# Designing an antibody Fv against an archaeal diadenosine tetraphosphate hydrolase

This site on an archaeal diadenosine tetraphosphate hydrolase mixes carboxylates and lysines beside a small helical patch of valine and alanine. A binder must cover the nonpolar patch while offering partners to the charged groups it shields from water. All structures and binding outcomes here are computed predictions, not assay measurements.

Target: MDNCLFCGIVEERIPAYKIYEDNKHIAILDIYPAVRGQSLVLPKKHHGSYVFEMKEDDYVALMVASRNVAKLTDDKLRSLRTCMVMEGMEVNHAHIKLYPIYEVLTNIASGTIDLNKYPGHINTKHGERMSESELEKVLVKFK

Starting Fv: VH: DVQLQQSGAELVRPGASVKLSCKASGYSLTSVFLHWVKQTPVHGLEWIGAILFDGDFTAYSQKFKGKATKTADKSSSTAYMELRSLTSEDSAVYYCTIRGSSESDEDYWGQGTLVTVSS VL: DIVMTQSPKSMSMSVGERVTLSCKASENVKDSLSWYQQKPEQSPKLLIYGASNRYTGVPDRFTGSGSATDFTLTLSSVQAEDLADYYCGQDLKWPFTFGAGTKLELK

Folding the sequences together gives this model.
Amino acid sequence: MDNCLFCGIVEERIPAYKIYEDNKHIAILDIYPAVRGQSLVLPKKHHGSYVFEMKEDDYVALMVASRNVAKLTDDKLRSLRTCMVMEGMEVNHAHIKLYPIYEVLTNIASGTIDLNKYPGHINTKHGERMSESELEKVLVKFK
Amino acid sequence: DVQLQQSGAELVRPGASVKLSCKASGYSLTSVFLHWVKQTPVHGLEWIGAILFDGDFTAYSQKFKGKATKTADKSSSTAYMELRSLTSEDSAVYYCTIRGSSESDEDYWGQGTLVTVSS
Amino acid sequence: DIVMTQSPKSMSMSVGERVTLSCKASENVKDSLSWYQQKPEQSPKLLIYGASNRYTGVPDRFTGSGSATDFTLTLSSVQAEDLADYYCGQDLKWPFTFGAGTKLELK
């Protein structure tokens, strides 16, 4: 689909930092990450972004690919676990957001927020654009 | 150029088991479901189940749970389906098939394997 | 399970005639409806996917239409090579289910 951002990325018309690929899916680093190593898992074919309306074959395949990417992420980035979120409110192309969690916040009363620590919820608000060099540093860890 | 090549016709006795194969060439099976379908004159086309090739997921139609067991061998790109405790009701043509998404023109069928259960 | 009901069961025609085949689903399958052609001793061949999209190599005389529960396959001008069994099938949910078929015969 010509006017879809994610289709453009799949077709390599728009550059991206790809960390995973199989026959039907890719995973890419989010360039506005809320946490280091935040990524998106998306099918190569265009599907509407409300994942729960996908055909069962496509839905299950996307979930298994997302699990594979989450396991890869924990292994390569040394996260404690990876959280998974489905939103789809901005880009109408199916995608799964993955948020690596490195540490759990243990003292909320401190008043200091470390964005790399889990505060008891996932914040899906876009982070600041990560520089190309920082994105490359993350990408290299998946090699 | 994608092909699904199925094993040859089987003539088997009631009570026996048979293992059917489906080998894919020209197509990557990673994260792809391979489906098995039974065809008889009486019941038409019936979905048996699916296996996520190179994965740990299988699903079966309720009718075929306990009758059919599906496995896959990634290194040879071959899916298998074993049918056990055969009866005359299991006489059919069995197909393997790979379906793409509803927006995909990837839909491949094997040539079919005739299984005849003689009394 | 989603029941797929095809009509008619069979149809006799002459070359050049217009044919309309019906497929009805027992519940909403959206656009997840495929049409297949099957000739004797051959596997089914996909004609239409996503209710209305022609598969690669399928002639323009084949047209799929409909959505939700009511679907139609139209053959604008039947050719001799189109004489076969035709099946619809839904692929929205497991188990995938198929209609009983329509046999298209030469008059």

Numbering is sequential along each chain. Binder residues are marked heavy or light; unmarked residues belong to the target. Each variant is built on, and compared with, the current lead, initially the starting Fv.

1. Heavy Y27R+F57G with light D91G is expected to lower affinity sharply. The mutations remove the side chains that hydrogen-bond to N23, cover V60 and form a salt bridge with K55, respectively. The variant cannot be placed reliably, and any of these losses may contribute.

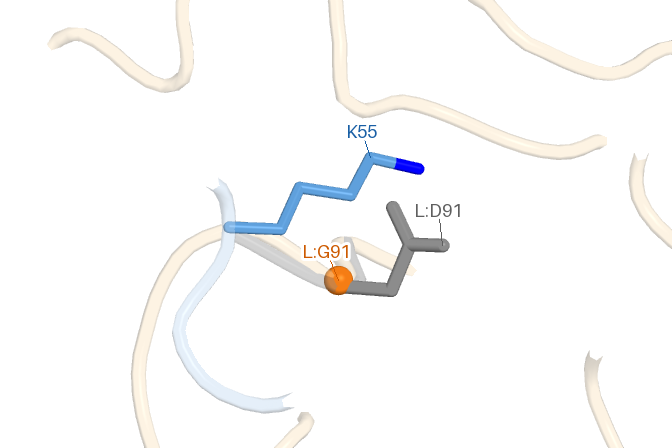
Light D91G near K55, overlaid on the earlier pose, with the old side chain gray, the new residue orange and the target blue. Here and below, any dashes link polar atoms that lie close in one sampled model; only those that persist from model to model count as bonds in the text.

2. Predicted binding verdict, heavy S31Y with light S32R: much worse. In the current lead, heavy S31 hydrogen-bonds to D22 and light S32 grazes K55. No dependable binding mode emerges, so crowding near D22 and repulsion from K55 are only possibilities.

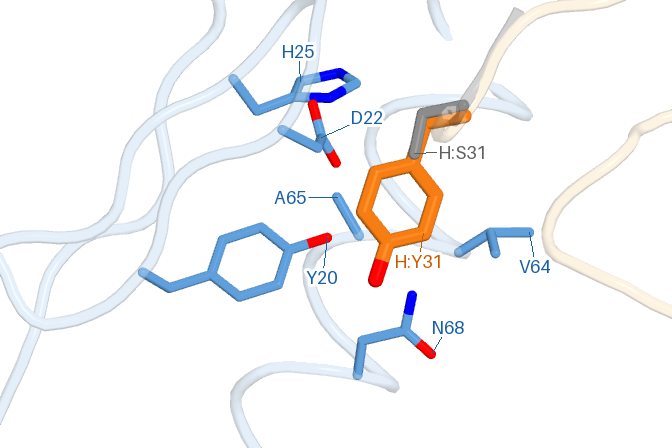
Heavy S31Y, overlaid on the earlier pose, near Y20, D22, H25 and N68.

3. Heavy T30Y with light S32D is expected to weaken the complex. Heavy T30 rests against D22 and hydrogen-bonds to the N23 backbone, a spacing that tyrosine may be too long to reproduce. The new contacts are uncertain.

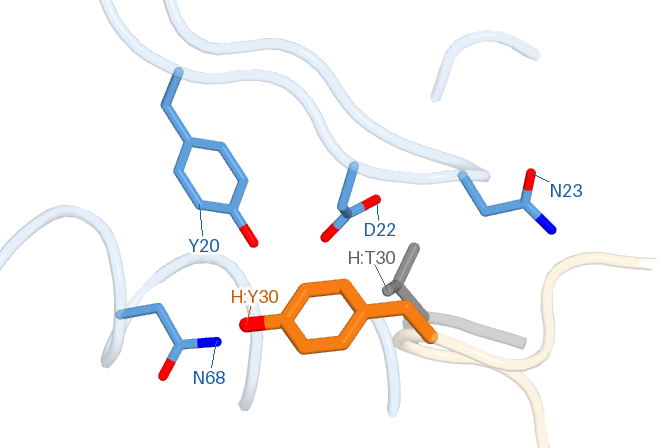
Heavy T30Y with Y20, D22, N23 and N68.

4. Heavy D56Y with light S32I+W94F is expected to lower affinity. Heavy D56 and light S32 are peripheral, but light W94 lies against E56, D57 and V60 and hydrogen-bonds to D57. Phenylalanine lacks the indole NH donor, a plausible cost, although the variant's placement is unresolved.

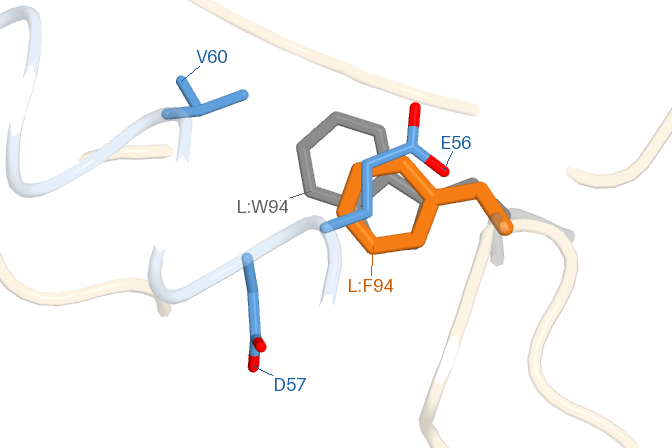
Light W94F with E56, D57 and V60.

5. Predicted binding verdict, heavy S102R with light S32P: much worse. Neither serine engages the target firmly, and the variant has no reliable orientation, so the contacts do not explain the drop.

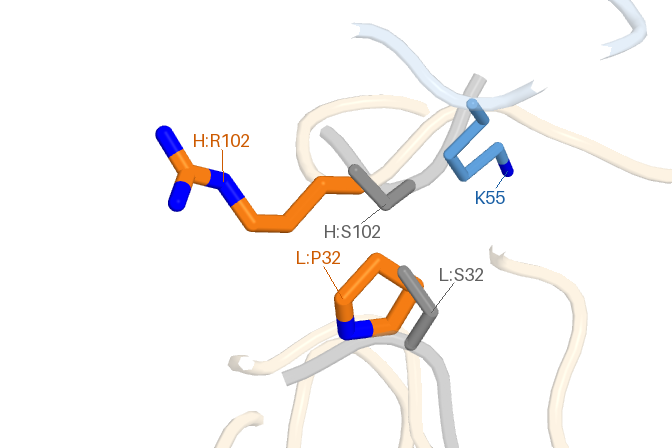
Heavy S102R and light S32P with K55.

6. Heavy S28P+S31E with light S32L is expected to weaken the complex greatly. Heavy S28 bonds to N23 through its backbone, which proline could disrupt, and heavy S31E puts an acid where a hydroxyl bonds to D22. With no trustworthy model of this complex, both explanations are tentative.

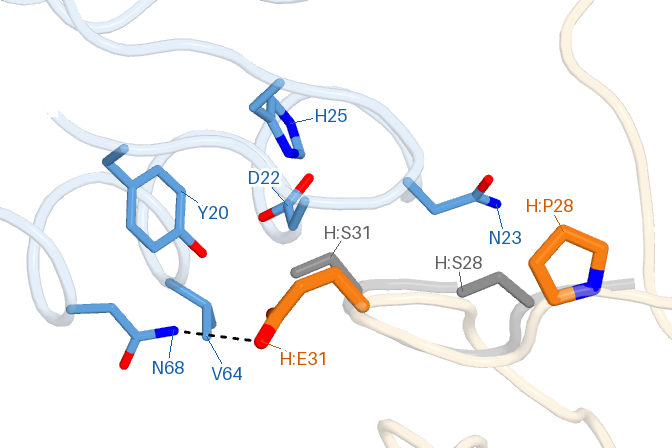
Heavy S28P+S31E with Y20, D22, N23 and H25.

7. Heavy S28D+T30S is expected to raise affinity, and this variant becomes the current lead. Heavy D28 keeps the backbone hydrogen bond to N23, while heavy S30 still touches D22 and bonds to the N23 backbone. These unchanged contacts leave the gain unexplained.

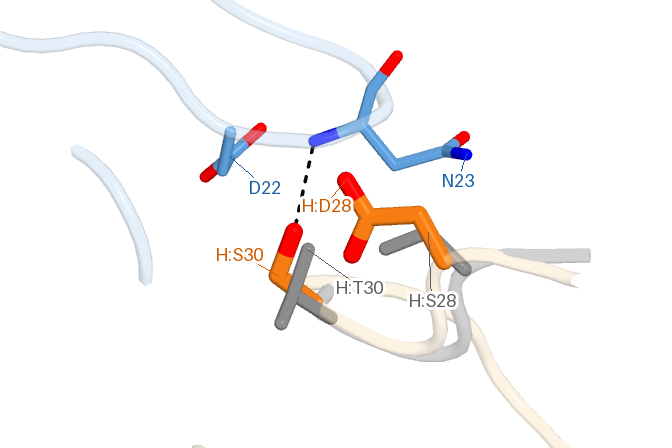
Heavy S28D+T30S with D22 and N23.

8. Predicted binding verdict, heavy S30Q+G55I: much worse. Glutamine replaces the short hydroxyl side chain beside D22 and N23, and isoleucine adds bulk where glycine skims V64 and R67. Crowding or loop strain may be responsible, but the new geometry is uncertain.

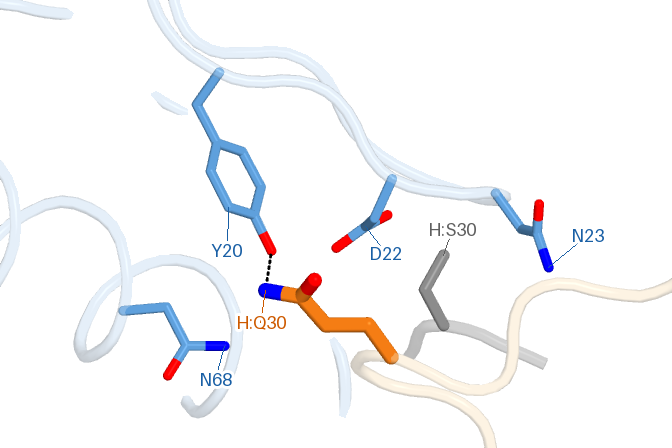
Heavy S30Q with Y20, D22, N23 and N68.

9. Light V29I+F96Y is expected to leave the complex about as stable, and is not kept. Light position 29 makes no lasting contact either way. Light Y96 turns simple packing against D57 into a hydrogen bond, and light S32 gains one to K55. These bonds may only repay the cost of displacing water.

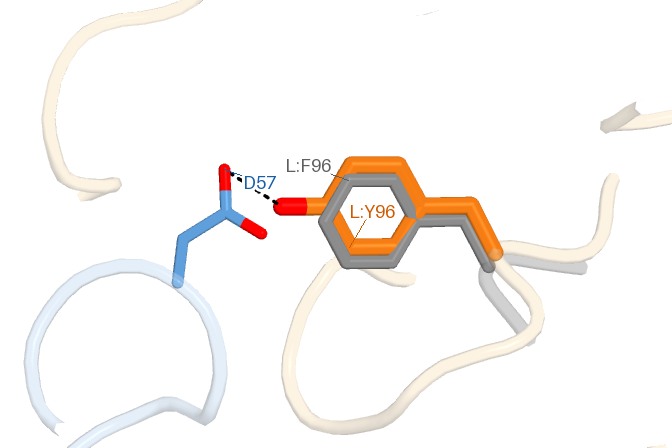
Light F96Y with D57.

10. Heavy S31Y+L52I+F57L is expected to lower affinity. Heavy Y31 trades the D22 hydrogen bond for bonds to Y20 and N68 and broader packing. Heavy L57 still covers V60, but heavy I52 loses V64, and heavy S30 and V32 stop packing against D22 and N23, respectively. The losses appear to outweigh the tyrosine's added reach.

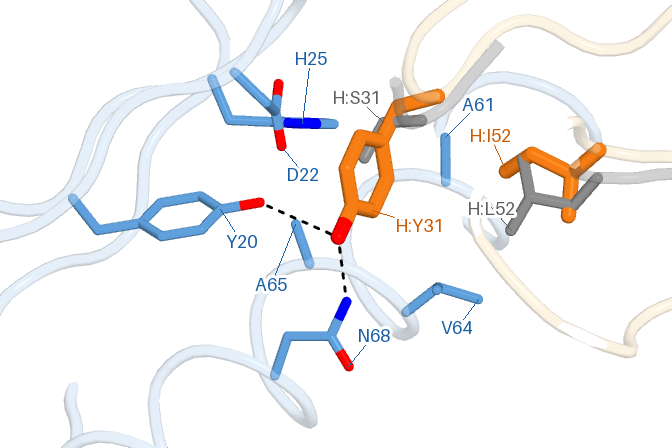
Heavy S31Y+L52I with Y20, D22, V64 and N68.

11. Predicted binding verdict, heavy S102G with light F96Y: steady. Glycine loosens the serine's contact with K55, while light Y96 again bonds to D57. The effects may be small or may cancel, and neither mutation is kept.

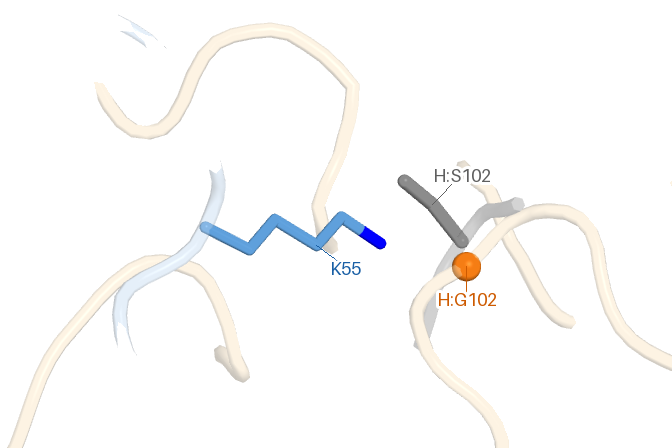
Heavy S102G with K55.

12. Heavy D28T+S30T+E103G is expected to weaken the complex greatly. The threonines maintain contact with D22 and N23, and heavy E103G gives up only a glancing touch on H46. New contacts even appear with K45, E56 and D58, so the contacts do not account for the result. Removing two negative charges may matter at a lysine-bearing site.

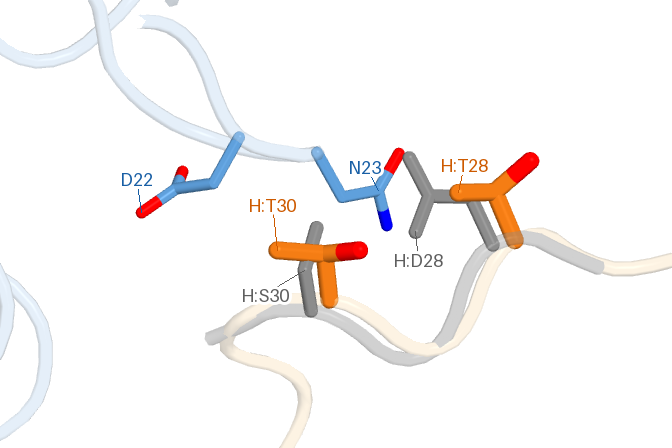
Heavy D28T+S30T with D22 and N23.

13. Heavy F57Y with light F96Y is expected to leave affinity roughly intact, and the current lead stays. Either ring at heavy position 57 covers V60, and the bond from light Y96 to D57 again comes without a net gain.

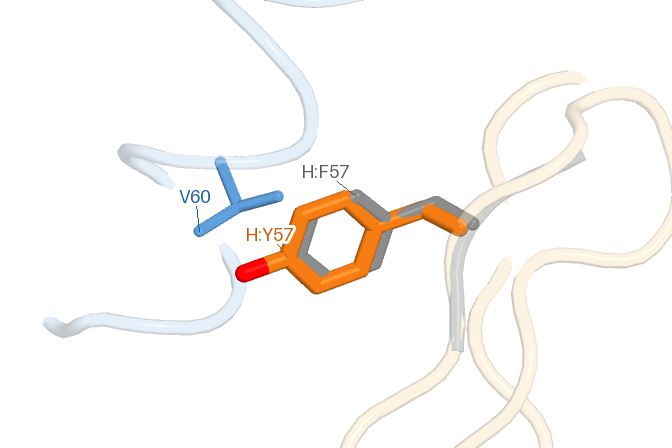
Heavy F57Y with V60.

14. Predicted binding verdict, heavy F57Y+R99H+G100D: improved, making this the current lead. Where glycine has no stable contact, heavy D100 forms salt bridges with K24 and K45, despite lying near the like-charged D58. Heavy Y57 stays on V60, and heavy H99 brushes D57 in place of a disengaged arginine. Heavy Y27 and V32 also gain contact with K24, and heavy S101 bonds to K55. The salt bridges are a plausible source of the gain, but no variant isolates them.

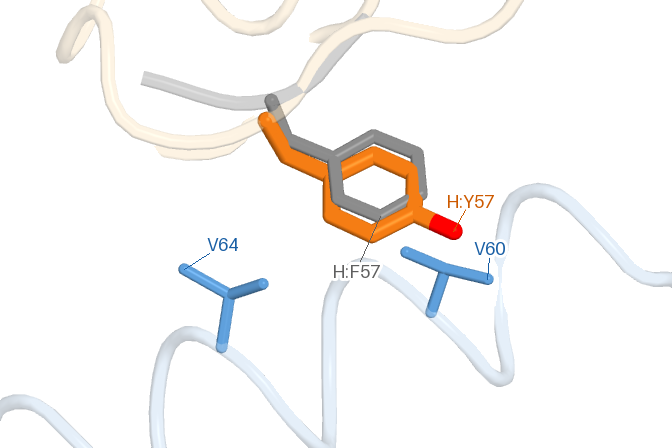
Heavy F57Y with V60 and V64.

15. Heavy S30N+F33L+L52Y is expected to weaken the complex greatly. Heavy F33 spans D57, V60 and A61, whereas leucine reaches only D57. Heavy N30 loses D22, and neighbouring residues shed contacts with N23 and K24. Heavy Y52 adds A61 to its V64 contact, apparently too little to compensate.

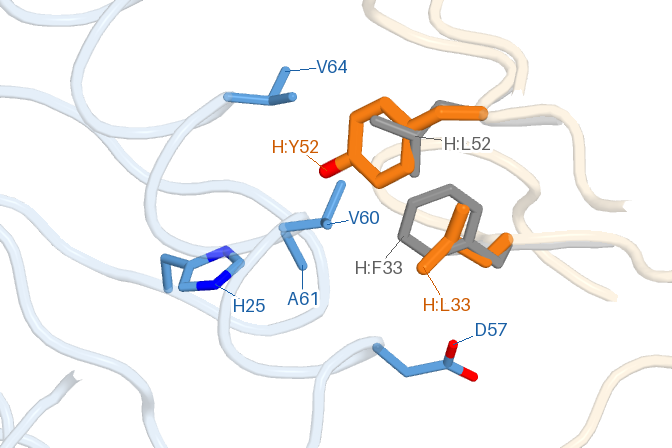
Heavy F33L+L52Y with D57, V60, A61 and V64.

16. Heavy S30A+S31T is expected to lower affinity sharply. Heavy A30 lacks the hydroxyl and loses the bond to the N23 backbone, while heavy T31 keeps D22 and adds H25 and A65. Heavy Y27 also loses its K24 bond and heavy V32 its N23 contact, suggesting that the whole loop sits less well.

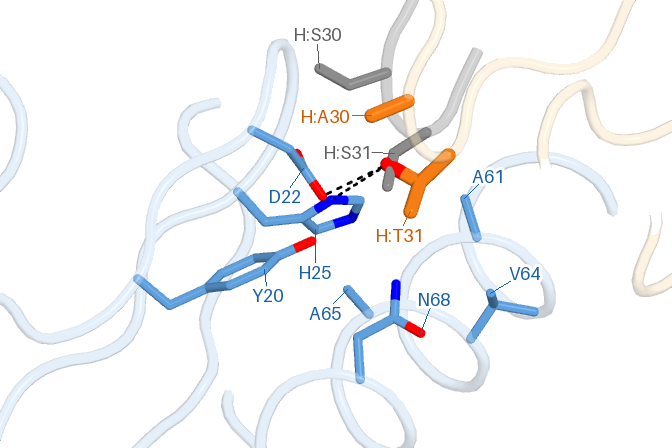
Heavy S30A+S31T with D22, H25 and A65.

17. Predicted binding verdict, heavy F33Y+Y57H+S102G: much worse. Heavy Y33 retains V60 but loses D57 and A61, heavy H57 still meets V60, and heavy G102 gives up the serine's hydrogen bond to K45. Light-chain contacts with E53 and K55 also thin out, so the cost may be spread across the interface.

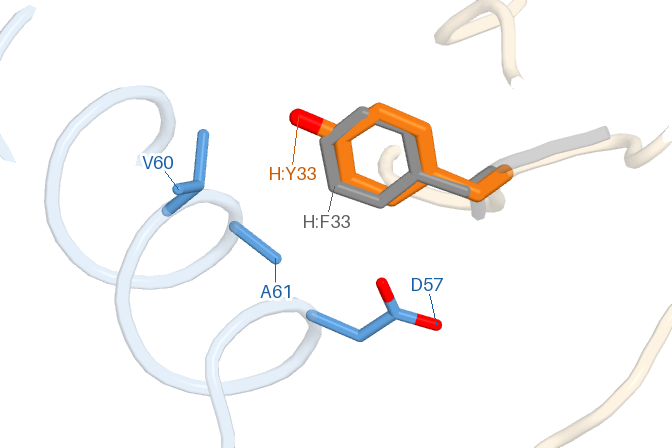
Heavy F33Y with D57, V60 and A61.

The best design overall is variant 14, which carries heavy S28D+T30S+F57Y+R99H+G100D and the original light chain. It is predicted to bind far better than the starting Fv, with moderate confidence in the modelled interface.

Final Fv: VH: DVQLQQSGAELVRPGASVKLSCKASGYDLSSVFLHWVKQTPVHGLEWIGAILFDGDYTAYSQKFKGKATKTADKSSSTAYMELRSLTSEDSAVYYCTIHDSSESDEDYWGQGTLVTVSS VL: DIVMTQSPKSMSMSVGERVTLSCKASENVKDSLSWYQQKPEQSPKLLIYGASNRYTGVPDRFTGSGSATDFTLTLSSVQAEDLADYYCGQDLKWPFTFGAGTKLELK

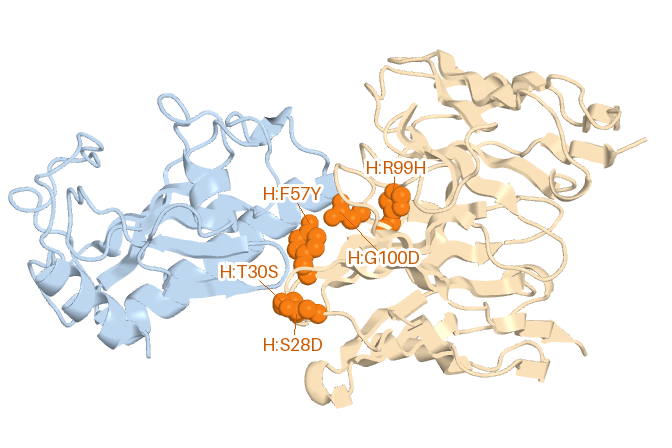
The final complex, with the target pale blue, the binder pale orange and side chains that differ from the start as orange spheres.

Along D22, N23 and K24, the predictions favor heavy Y27 and V32 framing short polar side chains: aspartate at heavy 28 and serines at heavy 30 and 31. On the helix, they favor phenylalanine at heavy 33, leucine at heavy 52 against V64, and phenylalanine or tyrosine at heavy 57 over V60, with heavy H35 and light W94 hydrogen-bonding to D57. The favored charge pattern sets heavy D100 against K24 and K45, heavy E106 against K24, light D91 against K55 and light K30 against E53.

Because the mutations come in combinations, individual warnings are provisional. The predictions disfavor variants that enlarge heavy 30, heavy 31 or light 32, drop the hydroxyl at heavy 30, replace heavy F33, or strip acidic residues from the binding loops. They favor pairing the target's lysines while leaving the existing loop and helix contacts in place.